# Redesigning a minibinder for a TIGR00725 family protein

The target is a TIGR00725 family protein.

Target sequence: MRVSVIGASAPSADATENAHEVGRLLAERGHTVVCGGLGGVMRAACRGASEAGGHTIGILPGEDRDAANEYVATAIATGLGHARNALVVLNGDAVIAVDGAGGTLSEVGLSSVYDRPIAGLGAADAPHVEAVETPAEAVDYVEARVD

Starting minibinder: DNILEQYKSPEELLEAFKKTVDKYKETGDKEYQEETDELFDALLEHALETGDKTVIKQATAYIASKL

Modelled complex:
């Protein structure tokens, strides 16, 4: 399946490790990482997935595909800025939020709009977000919710 | 101060969003991108507050049509 990974642009070291492990596990289990294609959590998840031989898709806010982090295999330029977050969520079967996504109303709110299961690993408390404690729990949760 | 207060309906907000997207695509002027971001966030707030997802999904379909 495709799993959208969202999170902080300047994550803690622990969040960076968690995002990397989420990406690695998703790739090992045959899933594709979808993200906004930039740095922080997104870059760490793409790195973990790439190192494990998985596919990574970056849906960028700007018009230049080369703005994608170096671990994005398929970069999609949009020129839509913040609004491209709708496409990030829409193109995942589920969402994993890592660190700091709680201050980001757009992706968490959009997961509710599009009825995407969402696991939070060190992320915001929201009614529809399942709080988990490990990368493995996050991946297990989204797999269980998306047949 | 709230952009939602400038518009009498979510449909008017959607039309403003579409026009601003078009202006950004025509001009490349980042002020239109910033306005697009504000209007999109307002459409999302409407959907979350009311449970009516129709207008935000129409906004998403519009931006997808521009790719």
């Amino acid at each position: 399946m495709r799993v959208s990974v969202i999170g902080a642009s300047a994550p803690s070291a622990d969040a960076t490790e968690n995002a990397h492990e989420v990406g690695r596990l998703l790739a090992e289990r045959g899933h594709t990482v979808v993200c906004g294609g930039l740095g922080g959590v997104m870059r760490a998840a793409c790195r973990g997935a790439s190192e494990a031989g998985g596919h990574t898709i970056g849906i960028l806010p700007g018009e230049d595909r080369d703005a994608a982090n170096e671990y994005v295999a398929t970069a999609i330029a949009t020129g839509l800025g913040h609004a491209r977050n709708a496409l990030v969520v829409l193109n995942g079967d589920a969402v994993i939020a890592v660190d700091g996504a709680g201050g980001t109303l757009s992706e968490v709110g959009l997961s509710s709009v599009y009825d995407r299961p969402i696991a939070g690993l060190g992320a915001a408390d929201a009614p529809h977000v399942e709080a988990v404690e490990t990368p493995a729990e996050a991946v297990d949760y989204v797999e269980a919710r998306v047949d | 101060d709230n952009i939602l207060e400038q518009y009498k309906s979510p449909e008017e907000l959607l039309e403003a969003f579409k026009k601003t997207v078009d202006k950004y695509k025509e001009t490349g002027d980042k002020e239109y991108q910033e306005e697009t971001d504000e209007l999109f966030d307002a459409l999302l707030e409407h959907a979350l507050e009311t449970g009516d997802k129709t207008v935000i999904k129409q906004a998403t379909a519009y931006i997808a049509s521009k790719l």

All structures and binding effects described here are computer predictions, with no laboratory measurement behind them.

## The two helices facing the target's Leu110

The first mutant changes the binder's leucine 44 to threonine and threonine 60 to valine, and it is a better predicted binder than the start. On the third helix, the smaller Thr44 keeps leucine's contacts with the target's Ser106 and Leu110. On the fourth, Val60 still lies against the target's Ala86 but, with no hydroxyl, gives up the hydrogen bond and packing with Tyr114. The binder shifts, bringing its Asp41 against the target's Ser106. This new seating may matter more than the lost bond, though neither swap can be credited alone. The mutant becomes the incumbent, the design that later mutants build on and are compared with.

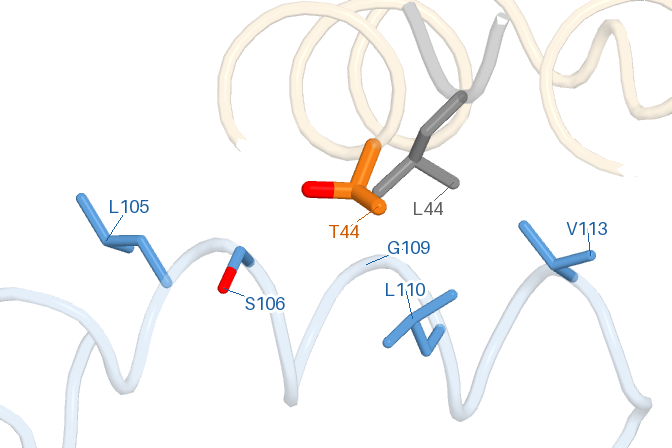
Leucine 44 to threonine near the target's Ser106, Gly109 and Leu110, with the old side chain gray, the new one orange and target residues blue. Here and below, any dashes link polar atoms that lie close in one sampled model; the description keeps to bonds found in a majority of the models.

## Around the target's His82 and Gly109

Valine 21 to leucine, aspartate 37 to glycine and phenylalanine 40 to leucine together leave the modelled interaction about as strong as before. Leu21 reaches the target's Leu80, while Leu40 trades the ring's contacts with His82, Ala83 and Leu110 for Ser106. The binder moves and its Tyr24 meets the target's Leu80 and Gly81, but positions 37 and 41 lose their hydrogen bonds to His82. Gains and losses seem to cancel, and the incumbent stays.

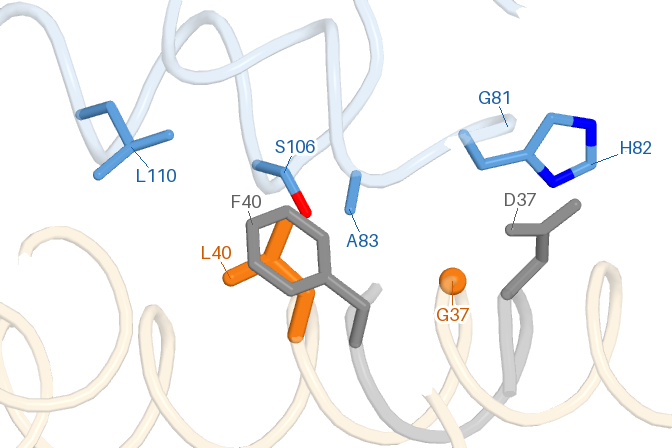
Phenylalanine 40 to leucine and aspartate 37 to glycine, with the target's His82, Ala83, Ser106 and Leu110.

Changing isoleucine 56 to phenylalanine and valine 60 back to threonine has a strongly negative predicted effect. The model can no longer place the binder reliably. Ile56 had rested on the target's Val113, and Val60 on Ala86. Since the starting design docks with Thr60, the bulky ring at 56 is the likelier culprit.

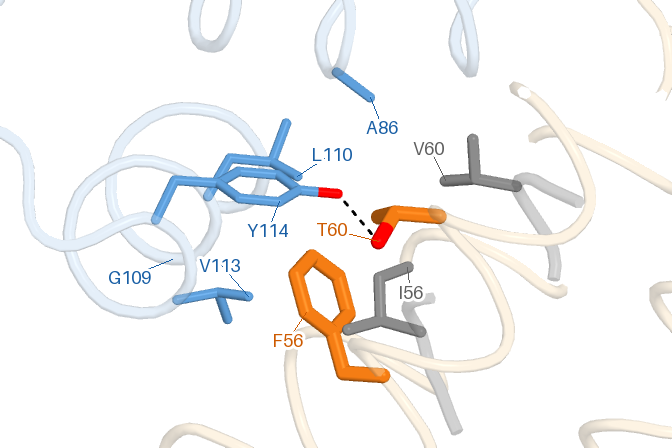
Isoleucine 56 to phenylalanine and valine 60 to threonine, near the target's Ala86, Leu110, Val113 and Tyr114.

With aspartate 37 to glutamine and leucine 48 to methionine, the design is a far poorer predicted binder. In the incumbent, Asp37 hydrogen-bonds to the backbone of the target's His82, and Leu48 covers Gly109. Both replacements are longer and more flexible, which might spoil these close contacts, but no dependable complex emerges to show how.

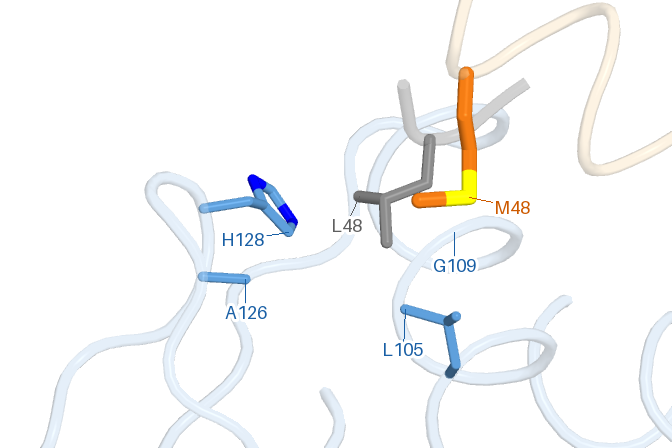
Leucine 48 to methionine beside the target's Leu105, Gly109, Ala126 and His128.

Lysine 30 to glutamate, paired with aspartate 37 to glycine, is expected to reduce affinity. The binding position becomes uncertain. Lys30 has no lasting contact with the target, whereas glycine removes the side chain that bonds to the target's His82. Gly37 did no net harm in the second mutant, so its effect may depend on the swaps that accompany it.

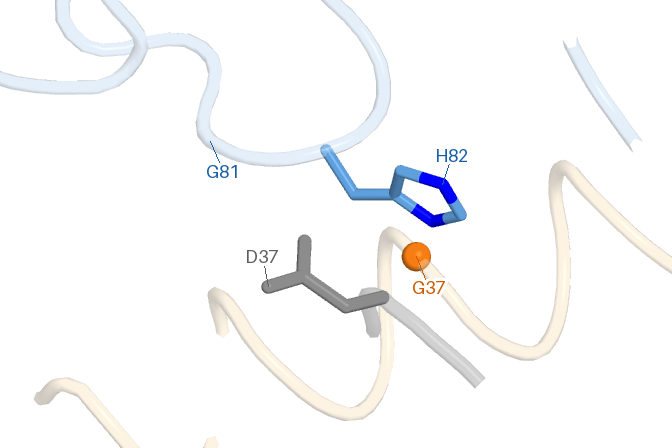
Aspartate 37 to glycine next to the target's Gly81 and His82.

The next mutant takes leucine 48 to tryptophan, isoleucine 63 to valine and leucine 67 to arginine. It is inferior by the score, and its placement is unresolved. All the original residues make nonpolar contacts with the target: Leu48 with Gly109, Ile63 with Leu80 and Ala83, and the terminal Leu67 with Leu80. Added bulk, shorter reach or a new charge could each be responsible.

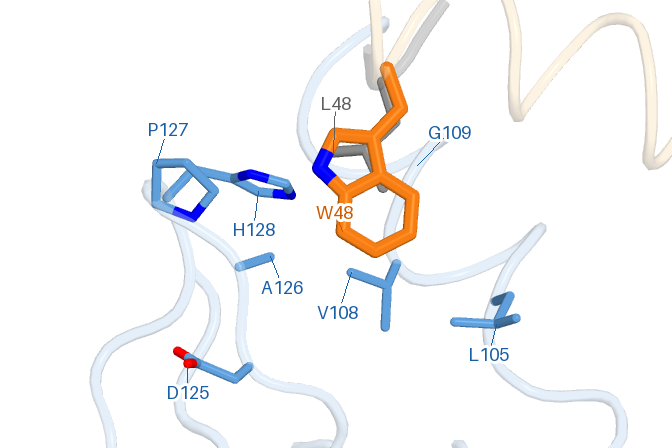
Leucine 48 to tryptophan among the target's Leu105, Val108, Gly109 and Pro127.

Swapping lysine 25 to leucine and phenylalanine 40 to tyrosine makes the modelled interaction much weaker. Lys25 makes no stable contact in the incumbent, but Phe40 nestles among the target's His82, Ala83 and Leu110. Tyrosine's hydroxyl would need both room and a polar partner there. It may find neither, although without a trustworthy complex this remains a guess.

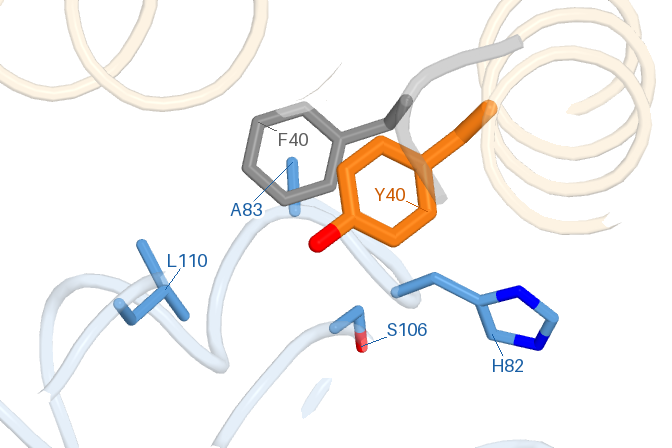
Phenylalanine 40 to tyrosine, with the target's His82, Ala83, Ser106 and Leu110.

## The target's Leu80 loop and its neighbors

Alanine 16 to glycine, glutamate 34 to aspartate and alanine 64 to isoleucine are together expected to enhance affinity. Positions 16 and 34 have no regular contact with the target before or after. The larger Ile64 just grazes the target's Leu80, and the binder's Leu48 picks up the target's Leu105. These modest nonpolar additions only partly explain the result. This mutant takes over as the incumbent.

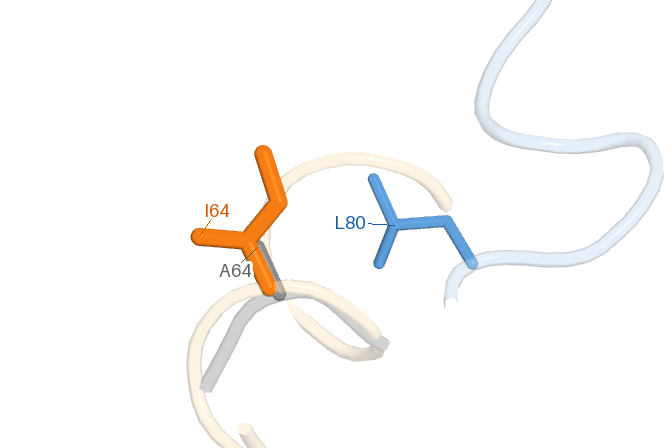
Alanine 64 to isoleucine near the target's Leu80.

When glutamine 33 goes to asparagine and phenylalanine 40 to leucine, the modelled interaction gets stronger. Gln33 had no settled partner, but the shorter Asn33 lies against the target's Gly81 and His82 and hydrogen-bonds to the His82 backbone. Leu40 leaves the ring's old site for the target's Ser106. As the binder shifts, its Tyr24 meets the target's Leu80 and Gly81, and its Thr36 meets Ala83, while Asp37 and Asp41 release their bonds to His82.

The second mutant made a similar move, also with Leu40, but gained no bond to replace those it lost. That suggests Asn33 helps this arrangement pay off. Both swaps are carried forward.

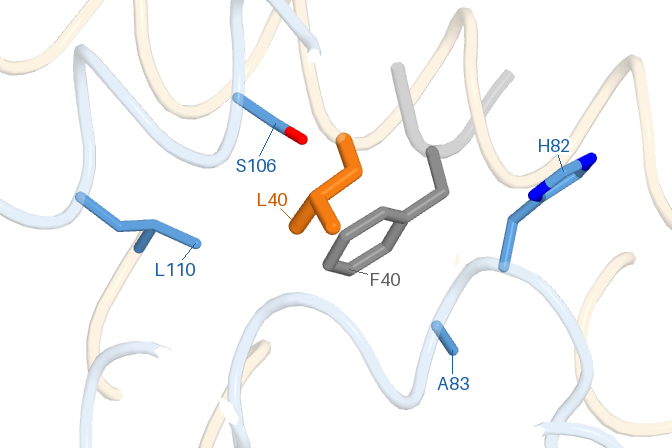
Phenylalanine 40 to leucine amid the target's His82, Ala83, Ser106 and Leu110.

The predicted effect of asparagine 33 to serine, lysine 66 to alanine and leucine 67 to isoleucine is sharply negative. Ser33 keeps the bond to the target's His82 backbone but loses the packing on Gly81 and His82. Ile67 still meets the target's Leu80 and Leu87 but no longer Thr78, and Ala66 only brushes Leu80, as lysine did. The binder's Thr36 also leaves the target's Ala83. The hydrogen bond apparently cannot make up for looser packing along this loop.

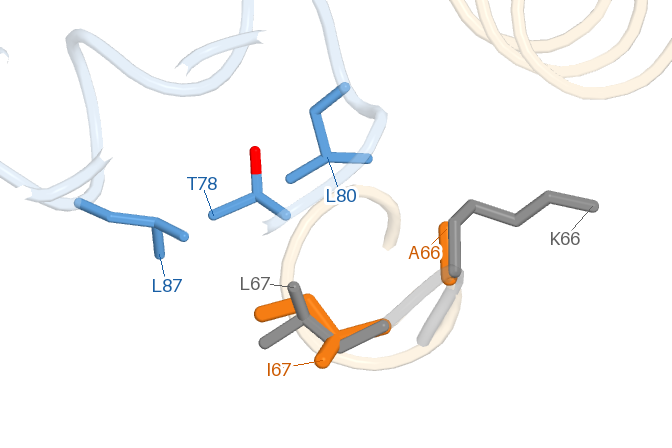
Leucine 67 to isoleucine and lysine 66 to alanine, by the target's Thr78, Leu80 and Leu87.

A mutant with lysine 25 to aspartate, aspartate 41 to tyrosine and leucine 67 to aspartate is far inferior by the score. No convincing docking remains. Lys25 only skims the target's loop, but Asp41 now packs against the target's Leu105 and hydrogen-bonds to the side chain and backbone of Ser106, an arrangement a tyrosine is unlikely to copy. Asp67 would also put a charge where leucine lies against the target's Thr78, Leu80 and Leu87. Either change could be costly.

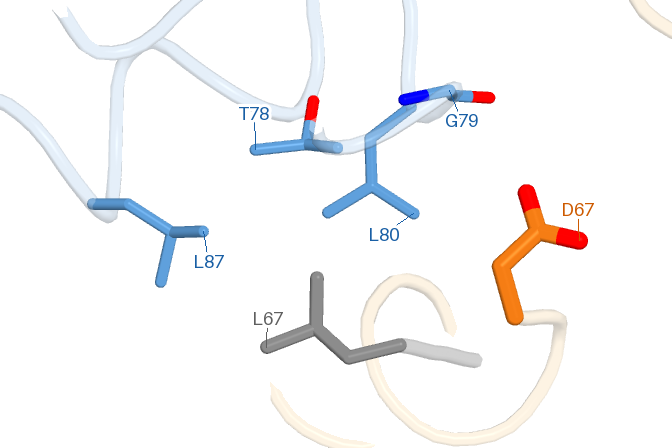
Leucine 67 to aspartate beside the target's Thr78, Gly79, Leu80 and Leu87.

## Along the target's helix from Ser106 to Tyr114

Lysine 53 to valine with isoleucine 56 to threonine makes little difference to predicted affinity. Val53 loses lysine's salt bridge to the target's Asp115 and its hydrogen bond to the Val113 backbone, and Thr56 no longer reaches Leu110. Both still touch the target's Val113. The polar links may be worth little because water competes for them at the edge of an interface. The incumbent is retained.

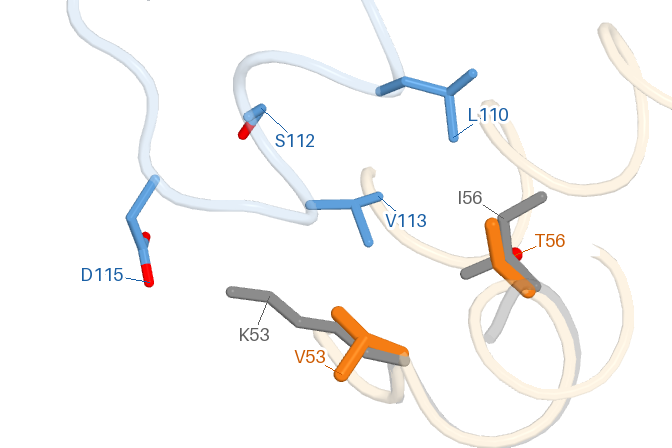
Lysine 53 to valine and isoleucine 56 to threonine, with the target's Leu110, Ser112, Val113 and Asp115.

Aspartate 34 to leucine, leucine 48 to phenylalanine and valine 60 to proline yield a much poorer predicted binder. The contacts alone hardly explain it. Phe48 adds the target's Ser112 to Gly109, Pro60 meets Tyr114 as valine did, and Leu34 loses only a faint touch on His82. Elsewhere, a few contacts come and go. Proline lacks the backbone NH that a helix needs, so strain in the binder's fourth helix is a plausible cause.

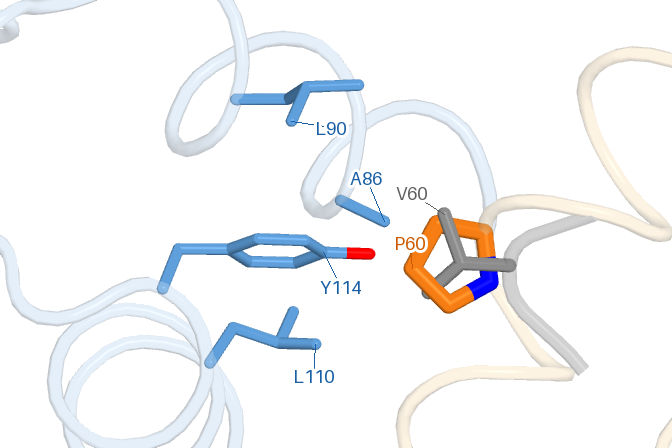
Valine 60 to proline near the target's Ala86, Leu90, Leu110 and Tyr114.

The modelled interaction is essentially unchanged by leucine 48 to glutamate and lysine 53 to glutamate. Glu48 lets go of the target's Gly109. Glu53 stays against the target's Val113 but forfeits the backbone bond and the salt bridge to Asp115. For a second time that bridge appears dispensable, even with the charge reversed. Neither swap is kept.

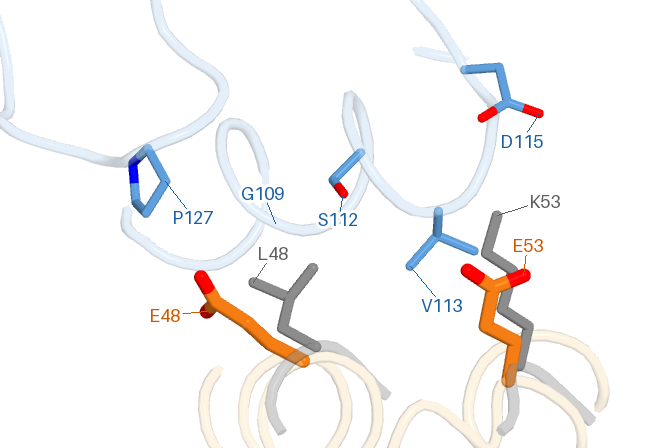
Lysine 53 and leucine 48 each changed to glutamate, near the target's Gly109, Val113 and Asp115.

Combining leucine 40 to isoleucine, aspartate 41 to asparagine and valine 60 to lysine is expected to reduce affinity greatly. The model finds no secure fit. Ile40 changes the shape presented to the target's Ser106, and Asn41 removes the charge from the group bonding to that serine. Lys60 puts a long, charged side chain where a compact valine meets the target's Tyr114. Their separate effects cannot be untangled.

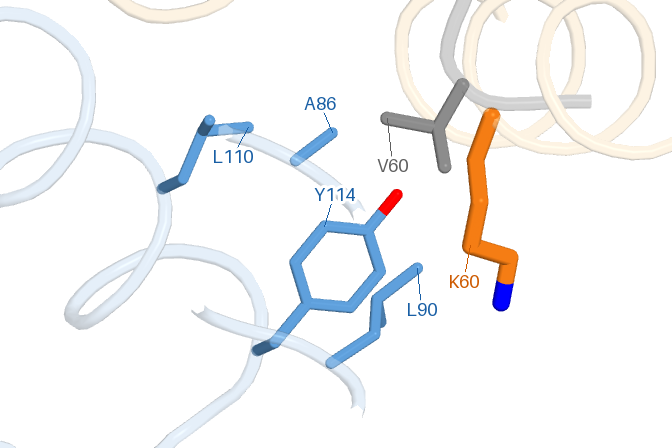
Valine 60 to lysine among the target's Ala86, Leu90, Leu110 and Tyr114.

Aspartate 34 to tyrosine and threonine 44 back to leucine give a negative predicted effect. Tyr34 loses aspartate's glancing contact with the target's His82. Leu44 keeps the target's Ser106 and Gly109 and adds Leu110, but the binder's Leu48 comes off Gly109 and its Ile56 off Leu110. The larger residue may crowd out its neighbors, which would fit the earlier gain with Thr44, though both comparisons involve another swap.

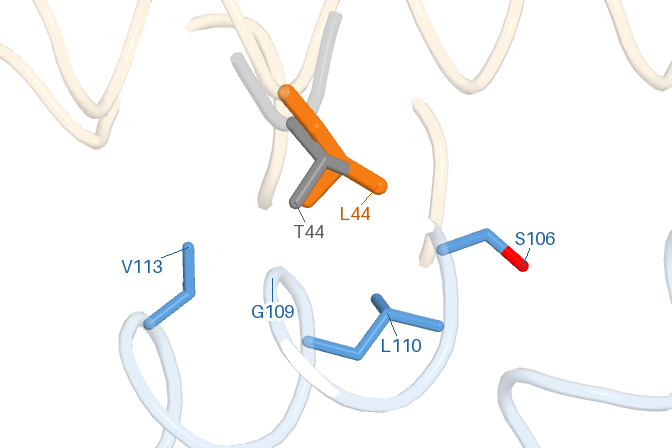
Threonine 44 to leucine against the target's Ser106, Gly109, Leu110 and Val113.

After leucine 40 to phenylalanine and isoleucine 56 to glutamate, the modelled interaction gets weaker. Phe40 touches more of the target, adding Ala86 and Leu110 to Ser106. Glu56 keeps isoleucine's contacts with the target's Leu110 and Val113, and the binder's Lys53 loses its bond to the Val113 backbone. Uncharged threonine was tolerated at 56, so a charge against these nonpolar residues may be the problem, although the ring could also contribute.

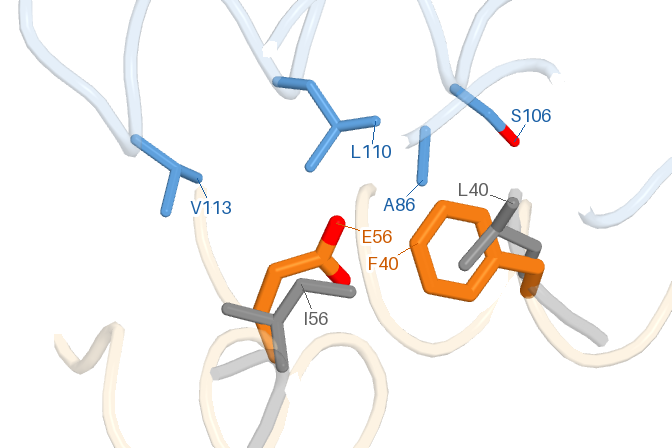
Leucine 40 to phenylalanine and isoleucine 56 to glutamate, with the target's Ala86, Ser106, Leu110 and Val113.

## The binder's second helix and the target's Ala83

Valine 21 to leucine plus aspartate 37 to glycine produces a design that is superior by the score. Valine had no stable contact, whereas the longer Leu21 reaches the target's Ala83. Gly37 keeps only a light touch on the target's His82, and the binder's Thr36 and Ile63 lose the target's Ala83 and Leu87, respectively. These swaps also appeared in the second mutant, but now Asn33 supplies the bond to the His82 backbone, which may make Asp37 expendable. The pair joins the incumbent.

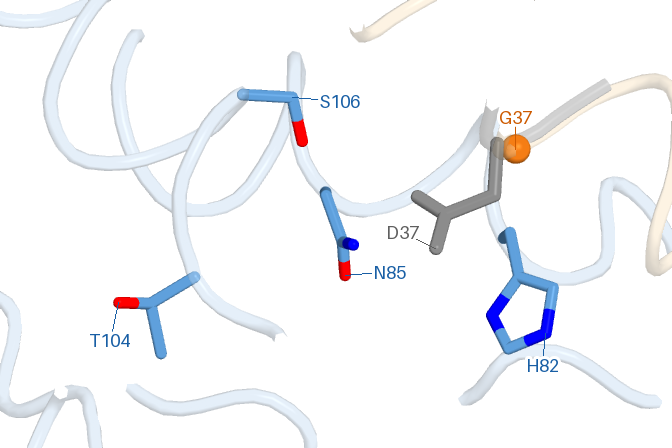
Aspartate 37 to glycine near the target's His82, Asn85, Thr104 and Ser106.

Proline 10 to alanine, lysine 19 to glutamate and threonine 20 to serine have a neutral predicted effect. All sit on the binder's second helix, and none engages the target before or after, which fits the outcome. The incumbent stands.

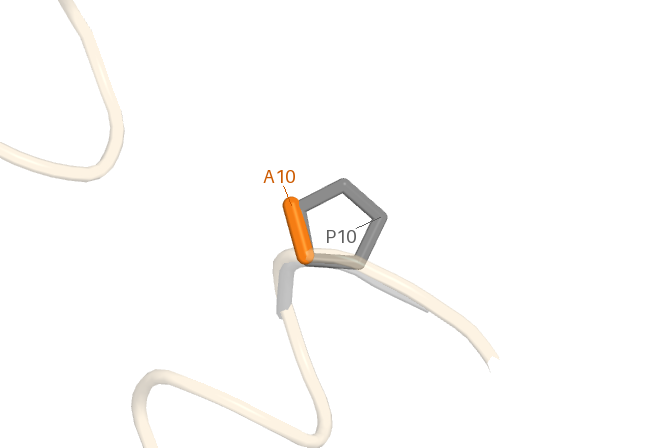
Proline 10 to alanine, with no target residue close enough to be drawn.

## What this target wants

The best design is the one that gained Leu21 and Gly37, and it is a far better predicted binder than the start, with a confidently modelled interface.

Final sequence: DNILEQYKSPEELLEGFKKTLDKYKETGDKEYNDETGELLDALTEHALETGDKTVIKQAVAYIISKL

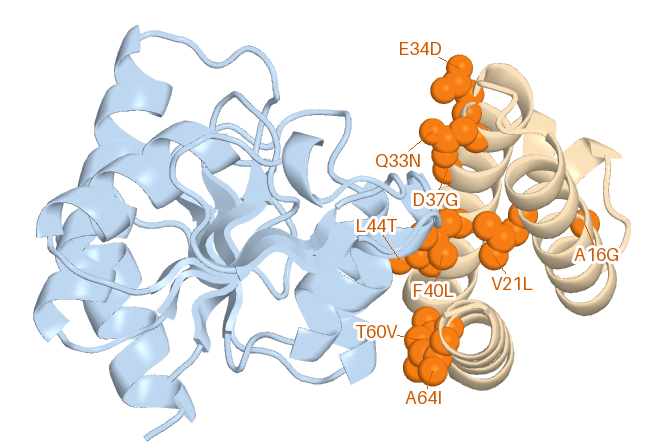
The final complex, with the target pale blue, the binder pale orange and side chains that differ from the start as orange spheres.

The predictions favor close packing over the target's Leu80 loop and the helix that follows. The binder's Tyr24 covers Leu80 and Gly81, its Leu21 and Ile63 meet Ala83, and its Leu67 lies against Thr78, Leu80 and Leu87. Among these largely nonpolar contacts, a short amide at binder position 33 both packs and bonds to the target's His82 backbone.

Along the target's other helix, they favor an aspartate at binder position 41 to hydrogen-bond with Ser106, flanked by leucine at 40 and a small threonine at 44. Compact, uncharged residues at binder positions 56 and 60 suit the target's Leu110, Val113 and Tyr114, which the binder's Lys57 helps to cover. The binder's Leu48 contact and Lys53 salt bridge appear optional.

The swaps came in groups, so the warnings are tentative. The predictions lean against aromatic rings at binder positions 40, 41, 48 and 56, charges at 56, 60 and 67, and proline within the fourth helix. Overall, they favor side chains that let the whole binder sit snugly over those that simply touch more of the target.